A binder for this site on an AcrR-family DNA-binding transcriptional regulator from Actinomycetes had to accommodate charged and nonpolar groups at close quarters. On the helices and adjoining loops of the site, acidic and basic side chains, which are costly to bury without a partner, lay among aromatic and aliphatic ones. The binder was a nanobody (VHH). All structures were computed, and each effect reported here reflects a prediction about the interface, not a measurement.

Target sequence: MALNGRKAQAARNDEIIVAAAREVFIADPSAPIAAVADHAGVGISALYRRYPSKDDLLRKLCFDGLMTHIETLEAALADDGDAWTVFETFMRRVVEKDTHSITIALAGKFTPSEELYDAAARAGRLGTELMDRTRKAGAIRADFSDADLGAVFEQLAAIHIGDEERTSALRQRYLTLVLDGLRTATTPLPGTPPTLEERAQRWAVP

Starting nanobody: EVQLVESGGGVVQPGGSLRLSCVASRINIRYLPMAWYRQTPGNQRDWLATIQPKGSTDYADSVKGRFTVSRDNAKNTVYLQMNSLRPEDTALYYCRDPINDYWGQGTLVTVSS

Predicted complex (target, then binder):
Amino acid sequence: MALNGRKAQAARNDEIIVAAAREVFIADPSAPIAAVADHAGVGISALYRRYPSKDDLLRKLCFDGLMTHIETLEAALADDGDAWTVFETFMRRVVEKDTHSITIALAGKFTPSEELYDAAARAGRLGTELMDRTRKAGAIRADFSDADLGAVFEQLAAIHIGDEERTSALRQRYLTLVLDGLRTATTPLPGTPPTLEERAQRWAVP
Amino acid sequence: EVQLVESGGGVVQPGGSLRLSCVASRINIRYLPMAWYRQTPGNQRDWLATIQPKGSTDYADSVKGRFTVSRDNAKNTVYLQMNSLRPEDTALYYCRDPINDYWGQGTLVTVSS
């Protein structure tokens, strides 16, 4: 414990930098990295020591969001409970943790690392597994696909009304309407889900 | 249904060159990053290079300066130009669509004197 004093301080600084960066870049993806240092209350040299480029910081933010999403998927897949309850809990946790705002804001704005691509691939496989299990159990409408799921999270992440607490509450309010529509299929969904090519365009990097 | 098919592997002497191709079908690579990996027996696949949709590239240190990744979106094809080949470059070479996690079956490169 005492032997890790400098590591503990570095970890706290990293948490502060990451939290500040998330706020800055969700609000303005084009913001300079210096705005992060200002918002975090840390020296610019401390920031560059940890994140040598803006791309390194953006990779970290998206990776952290993906890892949180993966953990939430793993918890759902490990839950033997009622399929609807497991799915509902998963959906509410993803929206509560807001794992998607940073990813959506930064799509196409930086060069992903191999590690980030691997995390995204794993999240995709786990997402497909959860959706397949949920549909096979008859817990959600058959015409809702894993490709549609990202769009649901994106539209809820677009809500910014009041402070963070109020925004979170409203996202949960409107998620409830979505969940009701996923459980009770009275009108067929028009058209088709997003294609592989359409989703790939979201992440196209110059 | 989606396929990535590598070709262009073969036997070459040290210091030689080879050009690998990866042709994609049932998916349009225009908006995709595409990557090359290699694997020796008993080991994990090692990342080598990635090319972004509009042409920016990134390379592993072990191949930087010797290997060049390129793309021809009209032919739905990605290339790996390998120069100054060494015996340690002997491996099975794969291309990958890292967004959708598709892999080819690989093409064998053998560098021997």

Numbering ran sequentially along each chain, not by an antibody scheme, and all mutations were in the nanobody. In the starting model, its CDR1 residues Y31 and L32 rested against target A200, while P33, P98 and I99 gathered around target Y117. CDR2 reached the target's C-terminal residues A204 to P206, and framework W47 lay against target E114. In CDR3, R96 and D101 formed salt bridges with target D118 and R125, respectively.

The design R30G+Y31F+D101E ranked far lower than the starting nanobody. R30 had made no steady contact, Y31 had packed against target A200 and Q201, and D101 had touched target A121 while pairing with R125. Glutamate kept the charge on a longer side chain and glycine could have loosened CDR1, but the complex was not modelled reliably, leaving the cause open.

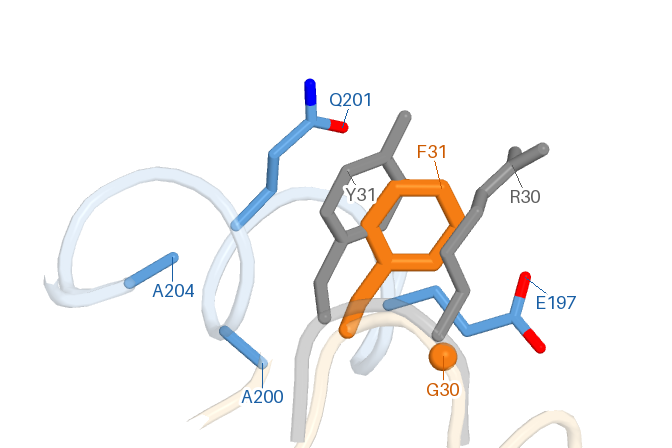
Nanobody mutations Y31F and R30G near target E197, A200, Q201 and A204, with old side chains in gray, new ones in orange and target residues in blue. Only one of the repeated predictions is pictured each time, with dashes for its possible hydrogen bonds; the text counts only contacts that most of the models share.

Y31F+T50W underperformed the starting nanobody in silico. It removed the hydroxyl of Y31 and placed a large indole in CDR2, where T50 had only grazed target Y117. Crowding was conceivable, although no dependable binding mode emerged to confirm it.

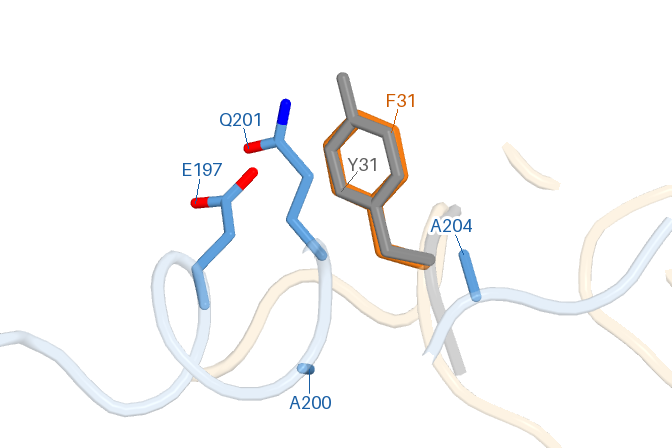
Y31F beside target E197, A200, Q201 and A204.

Y31L+D101E was strongly disfavored by the calculation, and the starting nanobody remained the best design so far. Again the binding geometry was uncertain. Both designs carrying D101E had fared very poorly, hinting that the salt bridge to target R125 suited the shorter aspartate, but both had also lost Y31.

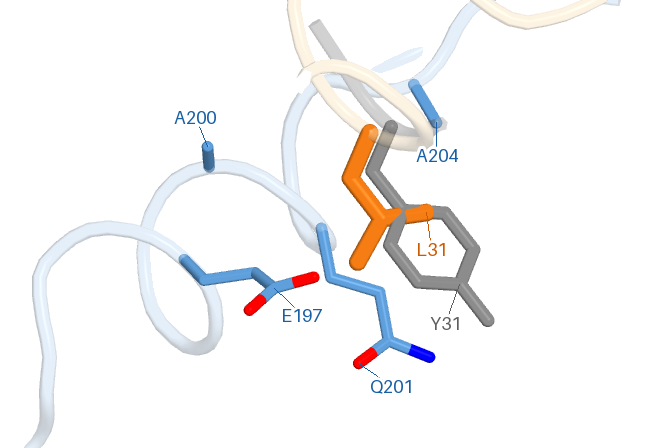
Y31L with target E197, A200, Q201 and A204.

L32F+P98S was predicted to improve binding and became the best design so far. Whereas L32 had reached only target A200, the broader phenyl ring also covered L196 and E197. S98 preserved the packing of proline against target Y117 and added a hydrogen bond to E114. That glutamate also gained a hydrogen bond from nanobody T50 and contact with Y37; elsewhere, nanobody K54 met target V205 and P53 left A204. Wider nonpolar coverage and better pairing of the carboxylate could each have contributed.

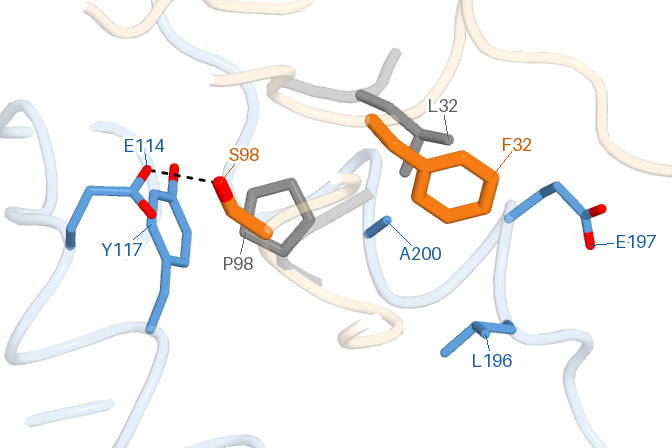
L32F and P98S among target E114, Y117, L196, E197 and A200.

F32Y+P33A+S98K ranked far lower than the best design so far. Y32 retained only target A200, suggesting that its hydroxyl fitted poorly where F32 had also met L196 and E197. A33 still packed against target Y117, as did K98, which formed a salt bridge with E114. However, nanobody T50 lost its hydrogen bond to E114, and Q52 lost contact with target T111. The new ion pair apparently did not offset the other changes.

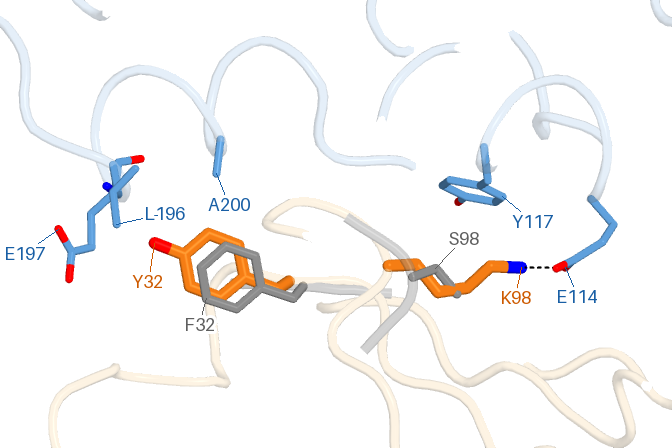
F32Y and S98K with target E114, Y117, L196, E197 and A200.

F32I+A35G+S56R ranked about level with the best design so far and was not kept. I32 scarcely reached target A200, but nanobody I27 took over packing against L196 and E197, and N28 made a backbone hydrogen bond to E197. G35 gave up a marginal contact with target E114. R56 exchanged the serine's hydrogen bond to the target P206 backbone for one to T111, while approaching the like charge of R59. Nanobody Y31 and Q52 also shed contacts, so gains and losses may have cancelled.

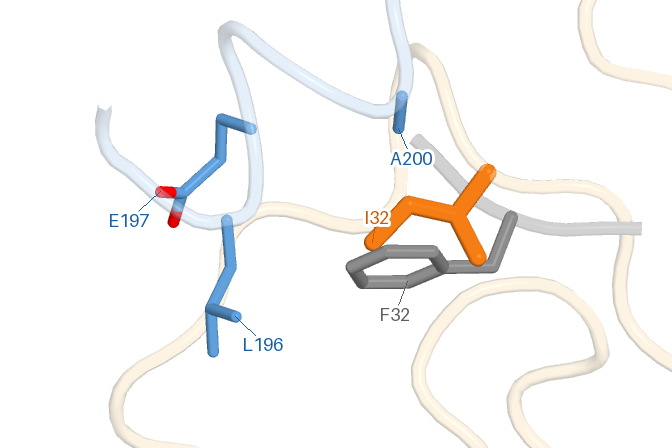
F32I facing target L196, E197 and A200.

Y31V+I99W+Y102F outperformed the best design so far by a wide margin in silico and replaced it. I99 had packed against target Y117, whereas W99 lay against R199, A200 and W203. A broad indole was well suited to a surface made of an arginine's aliphatic stem, a methyl group and another aromatic ring. V31 kept contact with target E197 but not Q201, and position 102 made no steady contact before or after. W99 was thus the likeliest source of the gain, though it was not introduced alone.

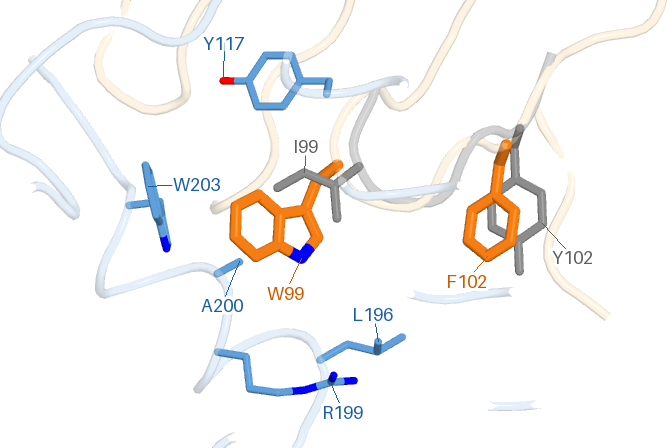
I99W and Y102F with target Y117, L196, R199, A200 and W203.

With D58N+W99F, predicted binding was essentially unchanged, and the best design so far was retained. F99 kept target A200 and W203 but lost R199, while N58 brushed target T111, where the aspartate had made no steady contact. A smaller aromatic ring therefore seemed adequate at position 99, at least alongside N58.

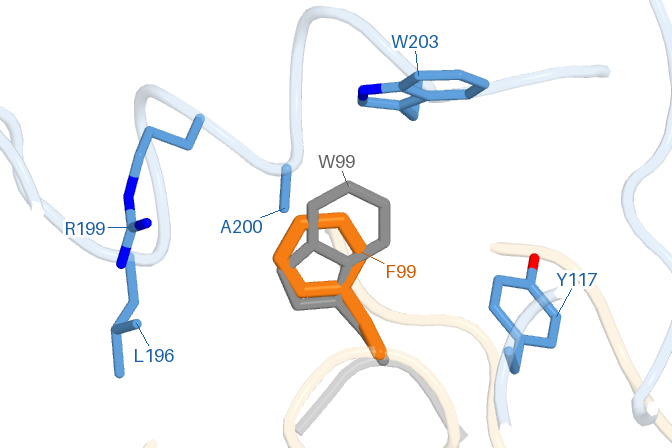
W99F against target Y117, L196, R199, A200 and W203.

W99D alone was predicted to impair binding severely. The model could not place this nanobody with confidence. Aspartate offered little to replace the ring's packing against target R199, A200 and W203, and it would probably have been costly to desolvate there, even near an arginine.

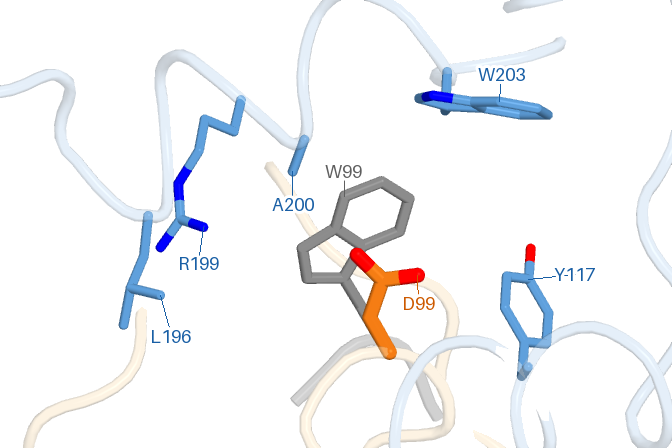
W99D overlaid on the earlier design's pose, with target Y117, L196, R199, A200 and W203.

The calculation heavily disfavored Q52Y+S98F, which yielded no trustworthy complex. Q52 had hydrogen-bonded to target Y117 and packed against T111 and V205, while S98 had hydrogen-bonded to target E114. Bulky rings may have disrupted either arrangement, and phenylalanine had no side-chain donor to offer the glutamate.

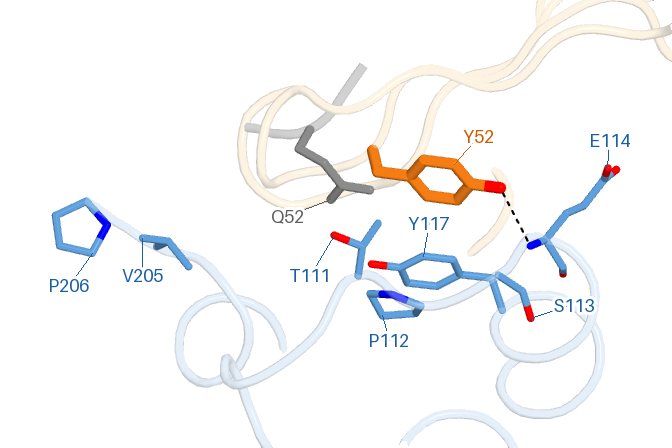
Q52Y among target T111, P112, S113, E114, Y117, V205 and P206.

S98F+N100F also ranked far lower than the best design so far. Besides removing the hydroxyl directed at target E114, it enlarged a residue that had only skimmed target L196. No reliable geometry was obtained, but the recurrence of S98F suggested that a large nonpolar group was unsuitable at position 98.

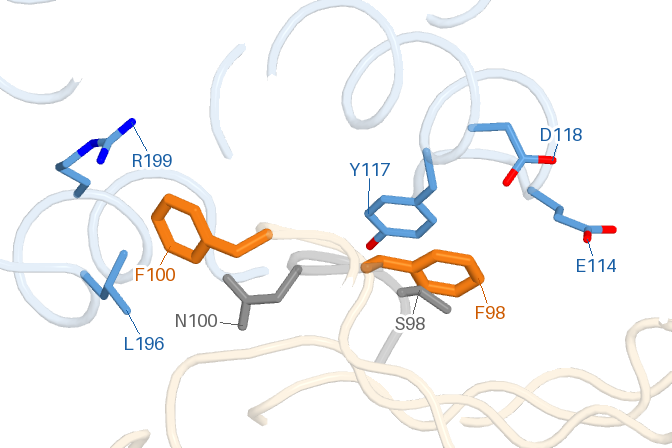
S98F and N100F near target E114, Y117, D118, L196 and R199.

S98T+W99D+N100D underperformed badly in silico, with its binding mode unresolved. Threonine retained a hydroxyl that might have served target E114, but the adjacent aspartates put negative charge where the loop had faced target L196, A200 and W203. Because W99D had been very damaging by itself, little could be inferred about the other mutations.

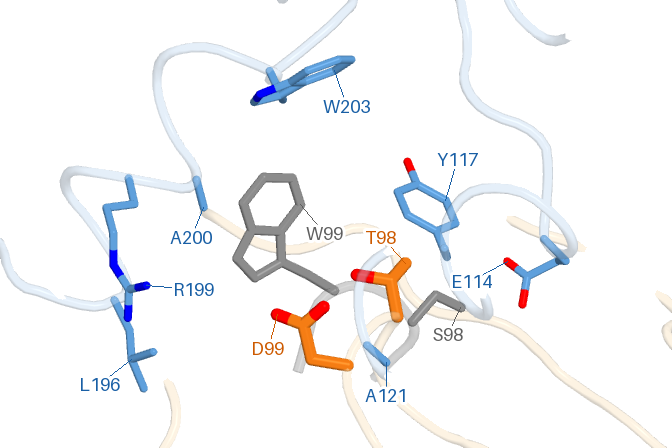
W99D and S98T superimposed on the earlier design's pose, with target E114, Y117, A121, L196, R199, A200 and W203.

N100A was favored by the calculation and was carried forward as the best design so far. The asparagine's marginal contact with target L196 disappeared, and alanine made no steady contact in this model, but nanobody F102 now packed against that leucine. The benefit was probably indirect: removing a polar amide may have let CDR3 settle closer to the nonpolar surface.

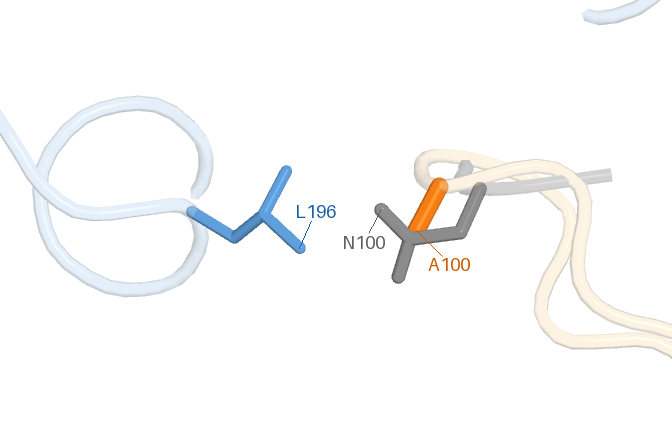
N100A next to target L196.

S98R+W99F+D101S was predicted to impair binding greatly. R98 formed salt bridges with target E114 and D118, hydrogen-bonded to the E114 backbone and stayed against Y117. F99 covered the tryptophan's former partners plus target L196, which nanobody A100 also reached. Against these gains, S101 lost the salt bridge to target R125 and scarcely met A121, while nanobody R96 and Y37 lost their respective salt bridge and packing with E114. Since W99F had been tolerated earlier, the likelier causes were the missing aspartate and competition between R98 and R96.

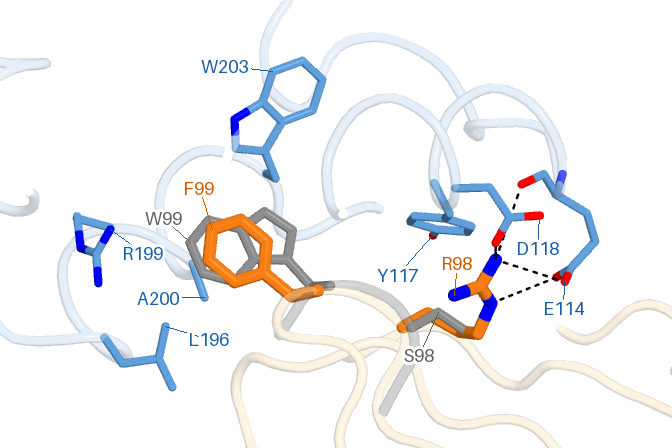
W99F and S98R with target E114, Y117, D118, L196, R199, A200 and W203.

T50Y ranked lower than the best design so far. The tyrosine packed against target T111 and E114 but lacked the threonine's hydrogen bond to E114, and a new backbone hydrogen bond between nanobody N28 and target E197 did not compensate. Together with the earlier design containing T50W, this suggested a poor fit for aromatic rings at position 50.

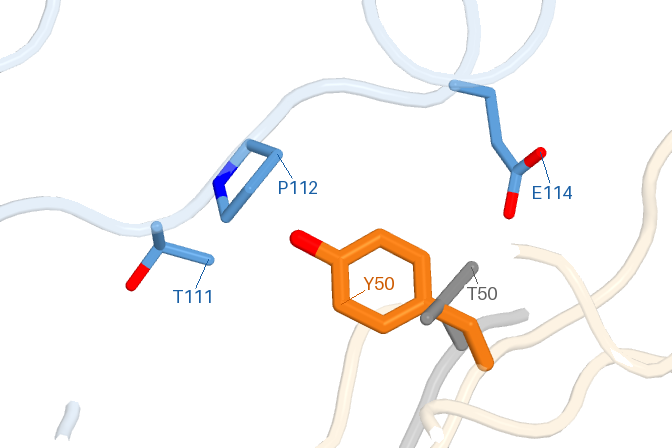
T50Y beside target T111, P112 and E114.

P33E+P53Y+G55Q fell far behind in silico and produced no credible docking arrangement. P33 had packed against target Y117, P53 had met A204, and G55 had lain at the edge of P206. Replacing prolines and a glycine could have reshaped the loops, and E33 would have brought negative charge near target E114, but these possibilities could not be separated.

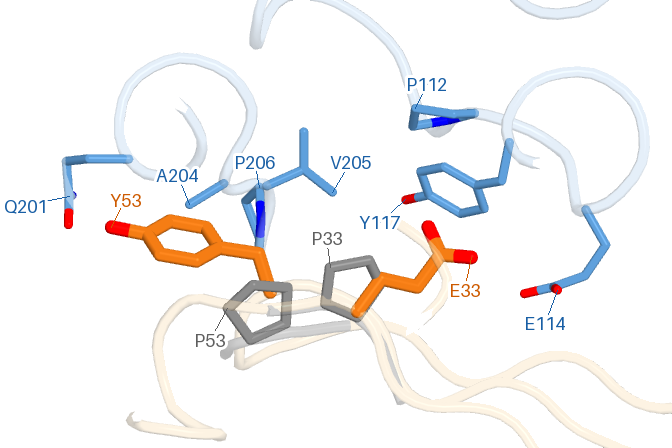
P33E and P53Y placed on the earlier design's pose, with target P112, E114, Y117, Q201, A204, V205 and P206.

T50L+S56G outperformed the best design so far in silico and was adopted. L50 gave up the hydrogen bond to target E114 but packed against S113, E114 and Y117. G56 lost the hydrogen bond to the target P206 backbone, leaving only a faint contact. Meanwhile nanobody Q52 gained a hydrogen bond to the target P112 backbone and packing against Y117 and P206. The mutations were not separated, but a closer fit of CDR2 plausibly outweighed the lost bonds. The lower rank of T50Y may therefore have reflected its shape more than the missing hydrogen bond.

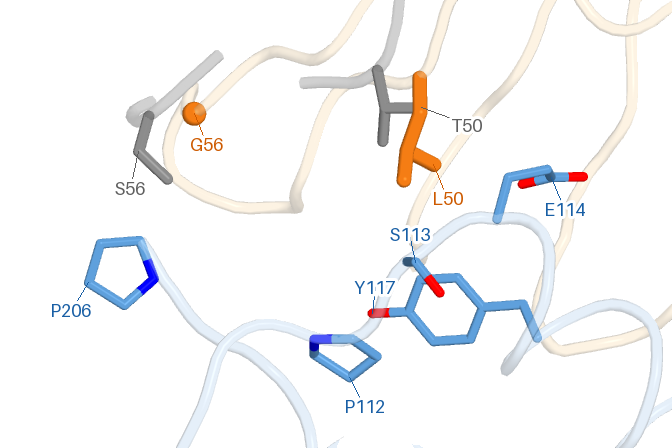
T50L and S56G among target P112, S113, E114, Y117 and P206.

The best design overall was Y31V+L32F+T50L+S56G+P98S+I99W+N100A+Y102F, which ranked far higher than the starting nanobody and had a confidently predicted interface.

Final nanobody: EVQLVESGGGVVQPGGSLRLSCVASRINIRVFPMAWYRQTPGNQRDWLALIQPKGGTDYADSVKGRFTVSRDNAKNTVYLQMNSLRPEDTALYYCRDSWADFWGQGTLVTVSS

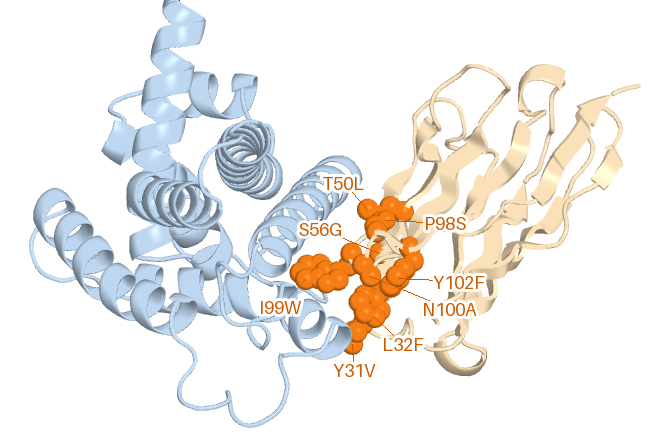
The whole final complex, with the target in pale blue, the nanobody in pale orange and side chains differing from the start as orange spheres.

The predictions favored nonpolar coverage of the target surface formed by L196, R199, A200 and W203. An aromatic side chain at nanobody position 99 served this purpose, supported by F32, F102 and a small A100, the latter two both touching L196 in the final model. Around target E114 and Y117, the preferred combination was a small hydrogen-bond donor at position 98, an aliphatic leucine at 50 and the retained P33, Y37, W47 and Q52. R96 paired with target E114 and D118, and D101 with R125, while CDR2 followed the target's C-terminus.

The clearest changes to avoid, each tested alone, were aspartate at position 99 and tyrosine at 50. Designs that enlarged S98 or replaced D101, P33, Q52 or P53 were also disfavored, although always with other mutations present. Added salt bridges did not guarantee better predicted binding; the calculation favored designs that extended packing while keeping the existing charge pairs intact.